Engineer: The target is a DNA transformation protein from Vibrio, possibly just one domain: MRAALEVAKAERETQAQAKPDRLKDLPNLRLATERMLKKAGIDTVESLQTLGSVEAYKAVQRTHTAEVSLELLWALEGAIEGKHWSVIPQNRRDELLRHL

The starting binder is a nanobody: EVQLVESGGGLVQPGGSLRLSCAASGFDFSSYHMSWVRQAPGKGLEWVSYISRSGRYKNYADSVKGRFTISRDNSKNTLYLQMNSLRAEDTASYYCARDLGYDGDRPVWGQGTLVTVSS

Co-folded model of the target and the binder:
Amino acid sequence: MRAALEVAKAERETQAQAKPDRLKDLPNLRLATERMLKKAGIDTVESLQTLGSVEAYKAVQRTHTAEVSLELLWALEGAIEGKHWSVIPQNRRDELLRHL
Amino acid sequence: EVQLVESGGGLVQPGGSLRLSCAASGFDFSSYHMSWVRQAPGKGLEWVSYISRSGRYKNYADSVKGRFTISRDNSKNTLYLQMNSLRAEDTASYYCARDLGYDGDRPVWGQGTLVTVSS
């Protein structure tokens, strides 16, 4: 009874105080990469999270005139997970590569 | 002019602690993700820790996890690394750097501060 009310209150206060992250606020991403993502139709943190790193990488490949490297794939996966790309383990990288 | 100036290094015994500071100037510090990297004598650069521009995301190399703590004070344009339980293998020059992620690989880092862990 009281615990459920406390959780609901905390969730409401958290939501009222939270600001939406921009893409450039995520790990591994800054202004130029945010611009690349927006050009590919990926405008928000939510849209990146829904699309996933593999499909976002492919979308950027389709809209970018220069070849993008696999480091973009690691950057996007880390951004989605809230992690610096250096901590993505090799087995996860191999899994992502299989879905390209 | 963009500058990063590291300080707080020195000689410390194994098991000891040090706190490194990195004073930033010439750019909007609060707009940049930051990392600490280190270079042991005769070795290549090793990434140590990362902190996002707001401080919301923090990550550590496995070799330092649980012993080192990264932090920042955007009001003072300063990045910190608290190093506890120091070991001989932590001996290195420590550099703070702007972490540009995929945007680019133009290194902007300071002169470094030497940490020597020795009995």

Where does it sit?

Analyst: Across the target's loop-rich stretch from D21 to R30 and the helix after it, reaching patches around L72 and H84. All three CDRs take part, along with the binder's framework W47. Numbering is sequential along each chain, not an antibody scheme. None of these binders has been made or assayed; structures and outcomes alike are computed.

Engineer: Which way does binding move with Y102H, in CDR3?

Analyst: Sharply downward, by prediction. The binder's Y102 lies against the target's M36, E71 and L72 and hydrogen-bonds to the backbones of N28 and S69. With histidine, no reliable pose emerges. Its smaller, more polar ring probably covers that partly greasy patch poorly.

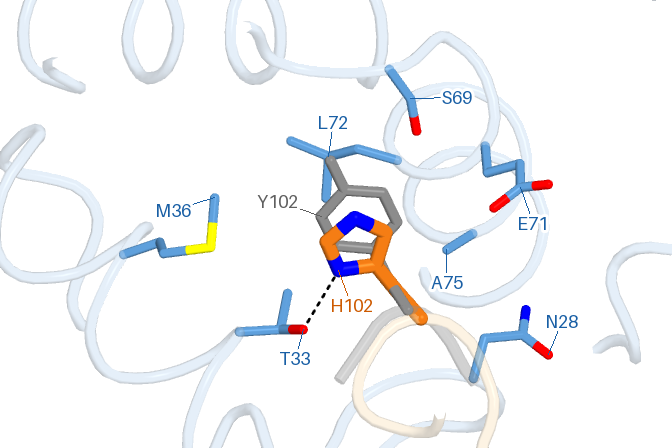
Y102H near the target's M36, E71 and L72, with the old side chain gray, the new one orange and target residues blue. Each close-up shows one of several predicted models, with close polar atoms joined by dashes; the text goes by what most predictions agree on, which may be fewer bonds.

Engineer: What do L100E and Y102F, both in CDR3, do to complex formation?

Analyst: It is predicted to be strongly disfavoured, and the binder can't be placed with confidence. Its L100 only grazes the target's N28 and R30. Glutamate adds a charge there while phenylalanine removes the hydroxyl at 102, and either could be responsible.

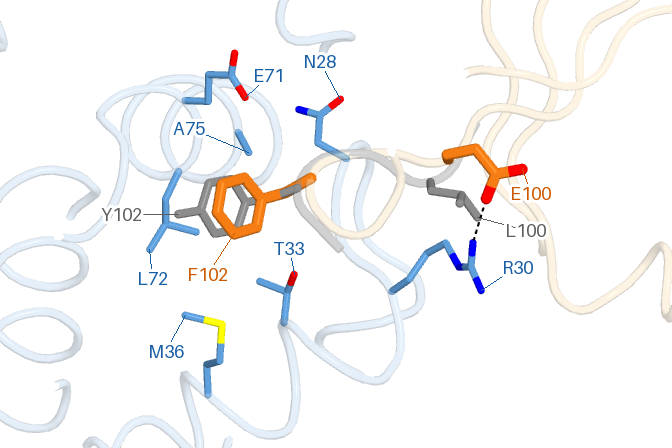
L100E and Y102F with the target's N28, R30, M36 and L72.

Engineer: Would Y32H in CDR1, with Y102I, loosen the hold?

Analyst: Yes, greatly, in the prediction. The binder's Y32 rests against the target's R30, and aromatic faces suit arginine's flat, charged end. One swap shrinks that ring and the other removes the ring at 102. The pose becomes uncertain, and the two effects can't be separated.

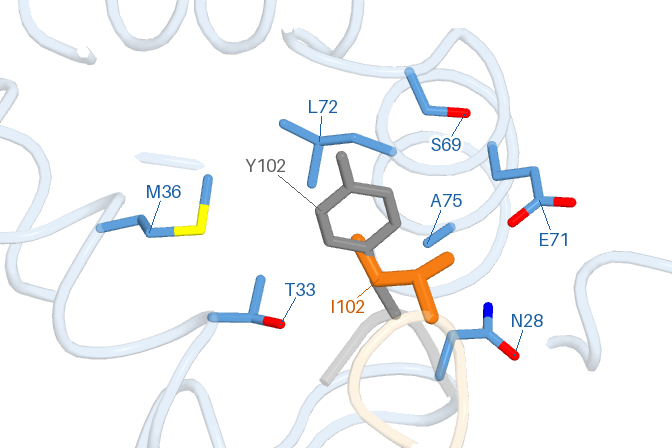
Y102I beside the target's M36, E71 and L72.

Engineer: How do R53Y and Y57T, in CDR2, change engagement?

Analyst: They are predicted to weaken it greatly, leaving no dependable pose. The binder's R53 forms a salt bridge with the target's D25, though it also sits near the like-charged K24. The binder's Y57 covers the target's L26, P27 and G82, a span threonine is probably too short for.

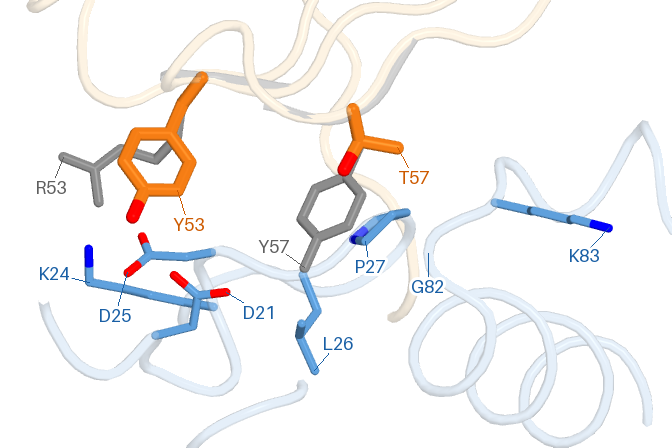
R53Y and Y57T laid onto the earlier pose, near the target's K24, D25, L26 and P27.

Engineer: Is binding better after Y57Q alone?

Analyst: No, it's predicted to be far worse, again without a settled pose. This isolates the binder's position 57. Flexible, polar glutamine offers no broad face to the target's L26 and P27, which suggests the ring matters.

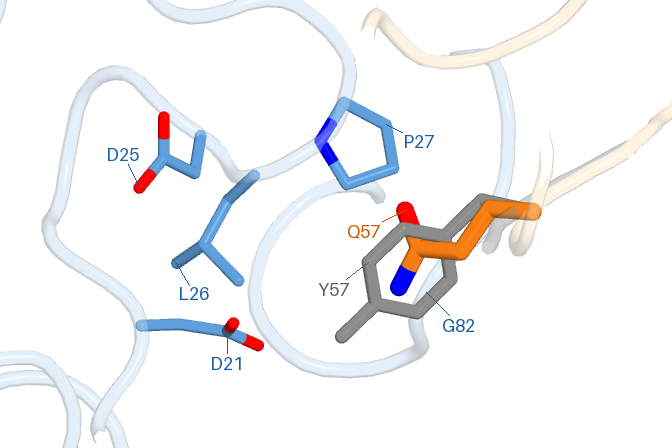
Y57Q laid onto the earlier pose, beside the target's L26, P27 and G82.

Engineer: What direction does binding take with R56L in CDR2, plus Y102R?

Analyst: Steeply downward, as modelled, with no trustworthy placement. Leucine can't keep the salt bridge between the binder's R56 and the target's D21. Arginine at 102 might seem a match for the target's E71, but it also brings charge to M36 and L72.

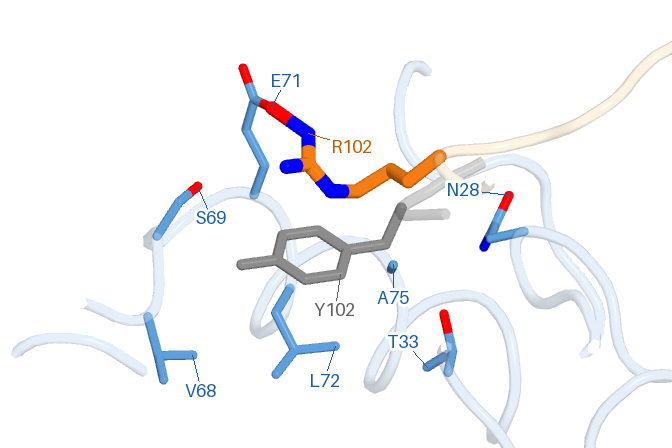
Y102R near the target's S69, E71 and L72.

Engineer: How does complex formation fare with S31K in CDR1 and Y50N in CDR2?

Analyst: It is predicted to be heavily disfavoured, and the pose is unresolved. The binder's S31 makes a backbone hydrogen bond to the target's R30, and its Y50 lies against the target's P27 and H84. Lysine may repel R30, and asparagine may leave a gap where the ring sits.

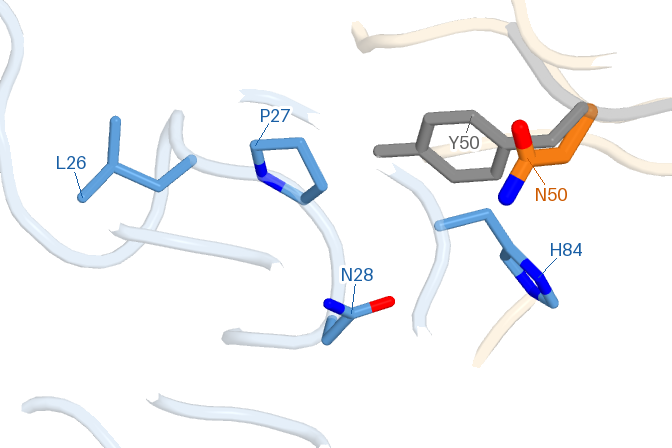
Y50N laid onto the earlier pose, by the target's P27 and H84.

Engineer: Do H33D in CDR1 and R56L loosen the hold?

Analyst: No, the predicted hold is about the same. The binder's H33 hydrogen-bonds to the target's K24 and L26 backbones and touches D25, whereas aspartate only brushes L26 and P27. The binder's L56 trades the salt bridge for contact with the target's A18, K19 and P20. Its Y57 also reaches the target's P20, while its Y102 loses the bond to S69. Gains may offset losses. The start remains the running best.

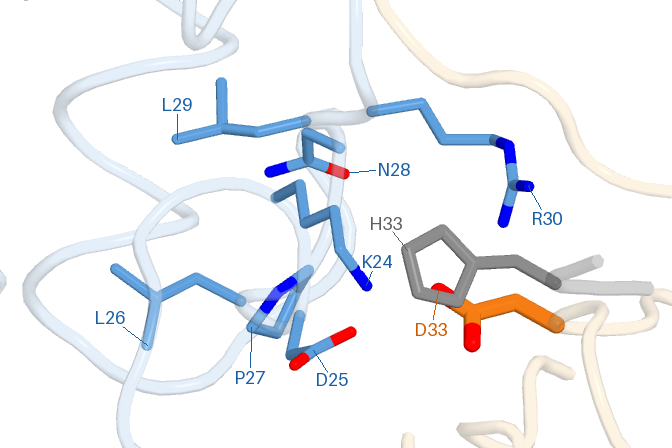
H33D among the target's K24, D25, L26 and P27.

Engineer: What does L100F do to engagement?

Analyst: It weakens predicted engagement severely, and no convincing pose remains. The binder's L100 hardly meets the target, so its contacts don't explain this. Perhaps the bulkier ring disturbs the shape of CDR3.

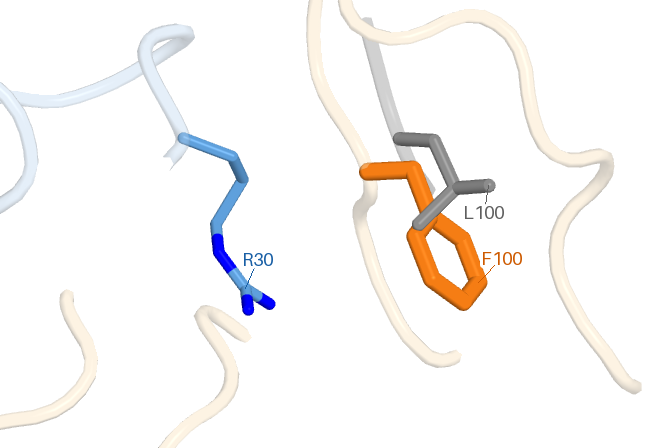
L100F near the target's R30.

Engineer: Is binding better with Y32W, plus S54N in CDR2?

Analyst: Better, yes, by prediction, and this becomes the running best. The binder's W32 keeps the contact with the target's R30, using a larger ring. Its S54 has no steady partner, but the longer N54 hydrogen-bonds to the target's D21. The binder's R56 and Y57 also close against D21, and its N59 gains a bond to the target's G82 backbone, though its S31 loses the bond to R30. Neither swap can take the credit alone.

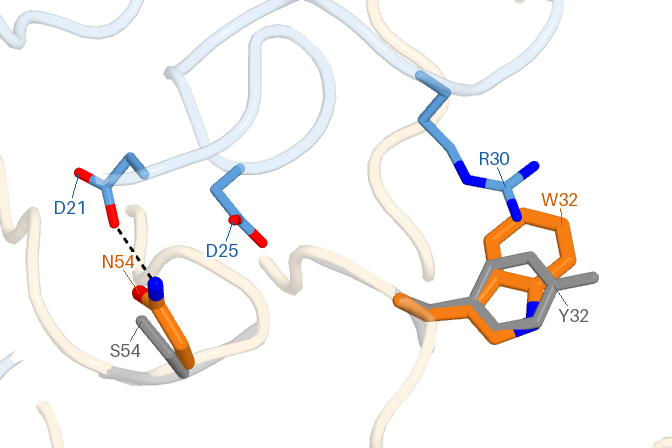
Y32W and S54N with the target's D21, D25 and R30, the old binder laid onto the new pose.

Engineer: Which way does binding go with S31D and R53S added?

Analyst: Upward, in the prediction, so both are carried forward. The binder's D31 restores the backbone hydrogen bond to the target's R30, and its negative charge plausibly suits that neighbour. The binder's S53 only skims the target's D25, giving up the salt bridge but also ending the close approach to K24. Either change could supply the gain.

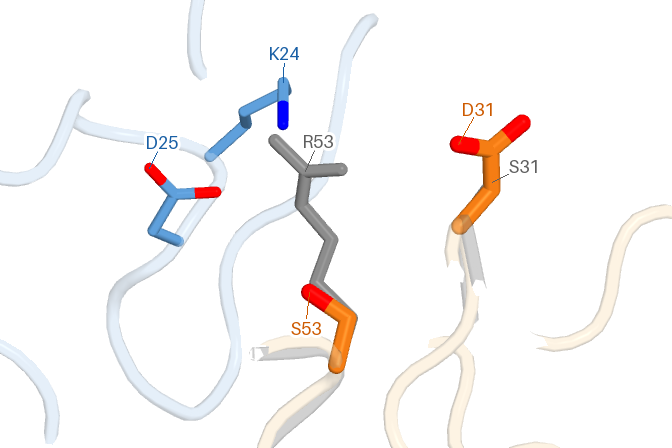
S31D and R53S, with the target's K24 and D25.

Engineer: What happens to complex formation with H33N?

Analyst: It is predicted to be strongly disfavoured. Asparagine keeps the hydrogen bonds that the binder's H33 now makes to the target's K24, L26 and L29 backbones, but loses contact with D25, and the pose shifts. The binder's Y50 moves from the target's H84 toward D25 and L26, its W47 trades S86 for K83, and its N54 lets go of D21. Histidine's shape may help set the pose, although the aspartate design with R56L shows it can be replaced in another setting.

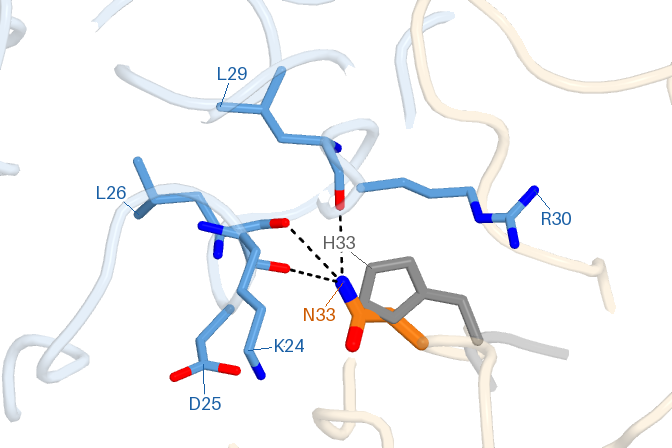
H33N beside the target's K24, D25, L26 and L29.

Engineer: Would L100I with Y102L loosen the hold?

Analyst: Yes, the modelled hold is much looser. The binder's I100 grazes the target's R30 just as leucine does. Its Y102, which in the running best also touches the target's W85, becomes a leucine that meets E71, L72 and A75 but loses M36, W85 and the bonds to N28 and S69. Elsewhere, the binder's D103 gains a salt bridge with the target's R30, and its W47 loses S86. The contacts point toward 102, without isolating it.

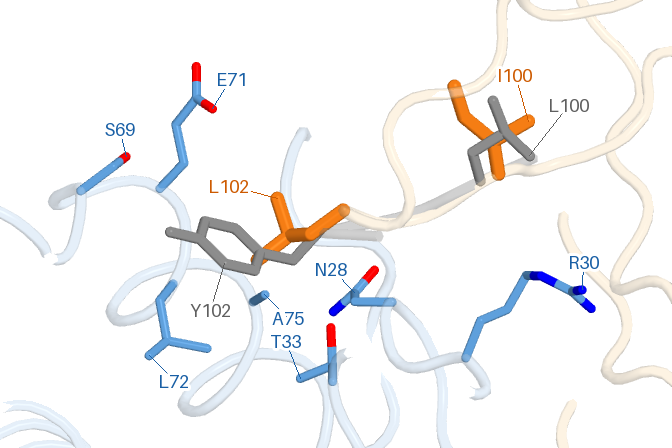
L100I and Y102L with the target's R30, E71, L72 and A75.

Engineer: How do W32Y and H33K alter engagement?

Analyst: Predicted engagement is far weaker, with no credible pose. Tyrosine at the binder's 32 already rests on the target's R30 in the starting design, so lysine is the likelier cause. It would put a long, charged chain where histidine bonds to the target's backbone, between K24 and R30.

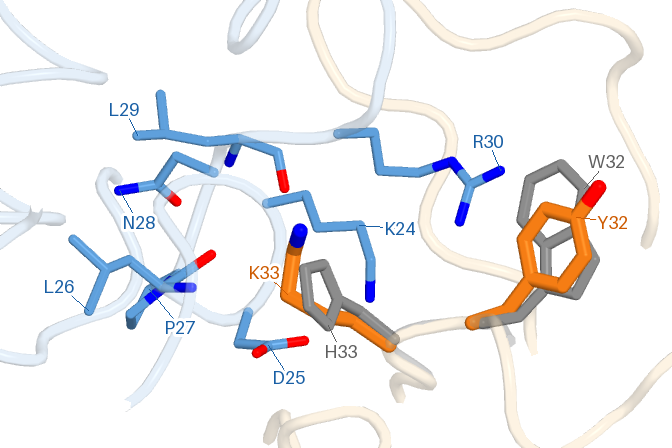
W32Y and H33K laid onto the earlier pose, along the target's K24 to R30.

Engineer: Is binding better after Y50F, or not?

Analyst: Better, as predicted, and it is the new running best. The binder's F50 touches the target's P27 and H84 just as tyrosine does, so the contacts show no clear cause. Only the hydroxyl is gone, and it may be costly to bury there.

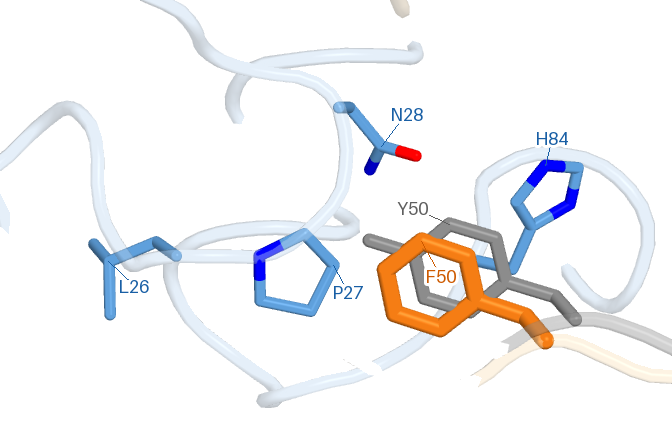
Y50F beside the target's P27 and H84.

Engineer: Where does binding head with D31K and F50Y?

Analyst: Far downward, by prediction. The binder's K31 loses the backbone bond to the target's R30 and brings like charge near it. Its Y50 bonds to the target's D25 backbone and keeps P27, but leaves H84. The binder's W47, R56 and N59 lose links to the target's S86, K19 and G82, respectively. Undoing Y50F probably costs something, and lysine may add to that.

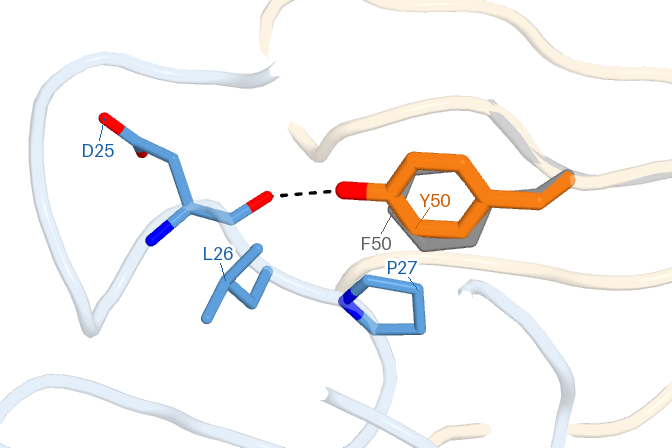
F50Y near the target's D25, L26 and P27, the old binder laid onto the new pose.

Engineer: How does G101N, in CDR3, affect complex formation?

Analyst: It is predicted to be disfavoured. The binder's G101 lightly touches the target's N28 and W85, while asparagine leans on R30. The binder's D105 gains a salt bridge with R30, but its Y102 loses the target's W85 and its W47 loses S86. Glycine's flexibility may help seat the neighbouring tyrosine.

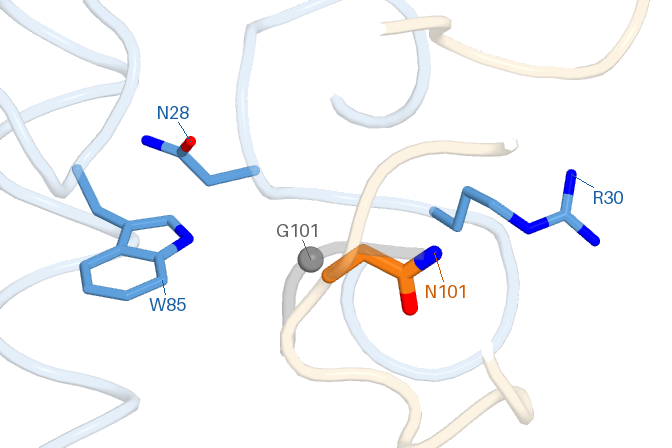
G101N among the target's N28, R30 and W85.

Engineer: Do Y102F and D103E, in CDR3, loosen the hold?

Analyst: Yes, it's predicted to loosen. The binder's F102 keeps the target's N28, M36, E71 and L72 but loses W85 and the bond to S69. Its D103 hydrogen-bonds to the target's backbone at L31, A32 and T33, and to the T33 side chain, as suits an acid at the start of a helix. Glutamate keeps those bonds and adds one to the R30 backbone. The missing hydroxyl or the longer acid could be the cost.

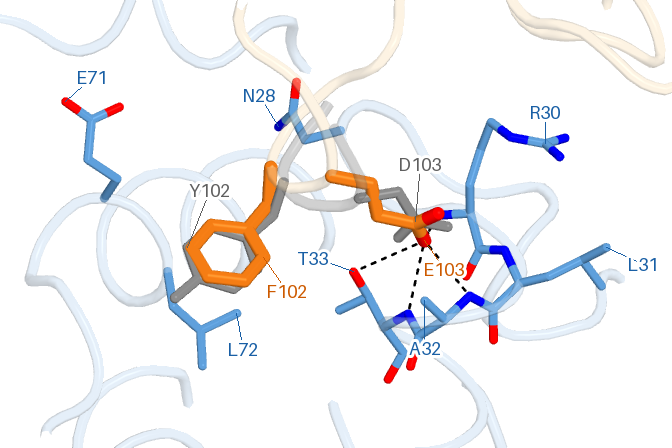
Y102F and D103E with the target's L31, A32, T33, E71 and L72.

Engineer: Which design is best overall?

Analyst: The one carrying S31D, Y32W, Y50F, R53S and S54N. It has a confidently modelled interface and is predicted to bind far better than the start: EVQLVESGGGLVQPGGSLRLSCAASGFDFSDWHMSWVRQAPGKGLEWVSFISSNGRYKNYADSVKGRFTISRDNSKNTLYLQMNSLRAEDTASYYCARDLGYDGDRPVWGQGTLVTVSS

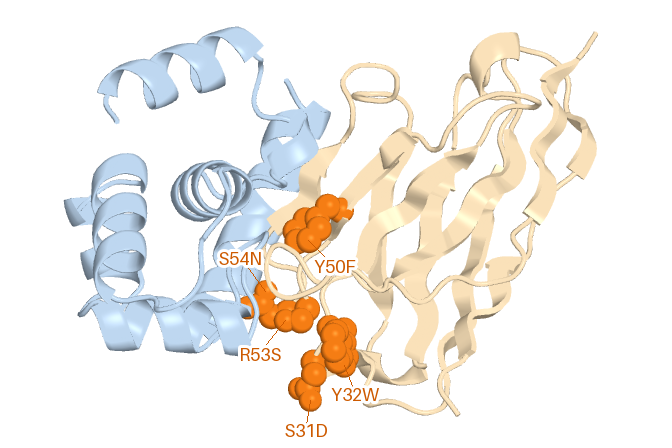
The final complex, with the target pale blue, the binder pale orange and side chains differing from the start as orange spheres.

Engineer: So what does this target want from a binder?

Analyst: The predictions favour well-fitted rings on the binder: tyrosine at 102 against the target's M36, L72 and W85, tyrosine at 57 over L26 and P27, and phenylalanine at 50 against P27 and H84. The binder's W47, N59 and D99 stay around the target's H84 in the best design, though none is varied.

For polar contacts, they favour the binder's H33 along the target's backbone, D103 at the helix start, and N54 with R56 near the target's D21. They also favour the binder's D31 and W32 by the target's R30, and a small S53, though the gains at 31, 32, 53 and 54 all come in pairs.

They argue against replacing the binder's Y57 or Y102, enlarging its L100 or G101, and putting asparagine at 33. Lysine at 31 or 33 looks unfavourable too, but only appears alongside other swaps. An extra salt bridge is no guarantee: designs that gain one with the target's R30 while losing contacts elsewhere are predicted to bind worse.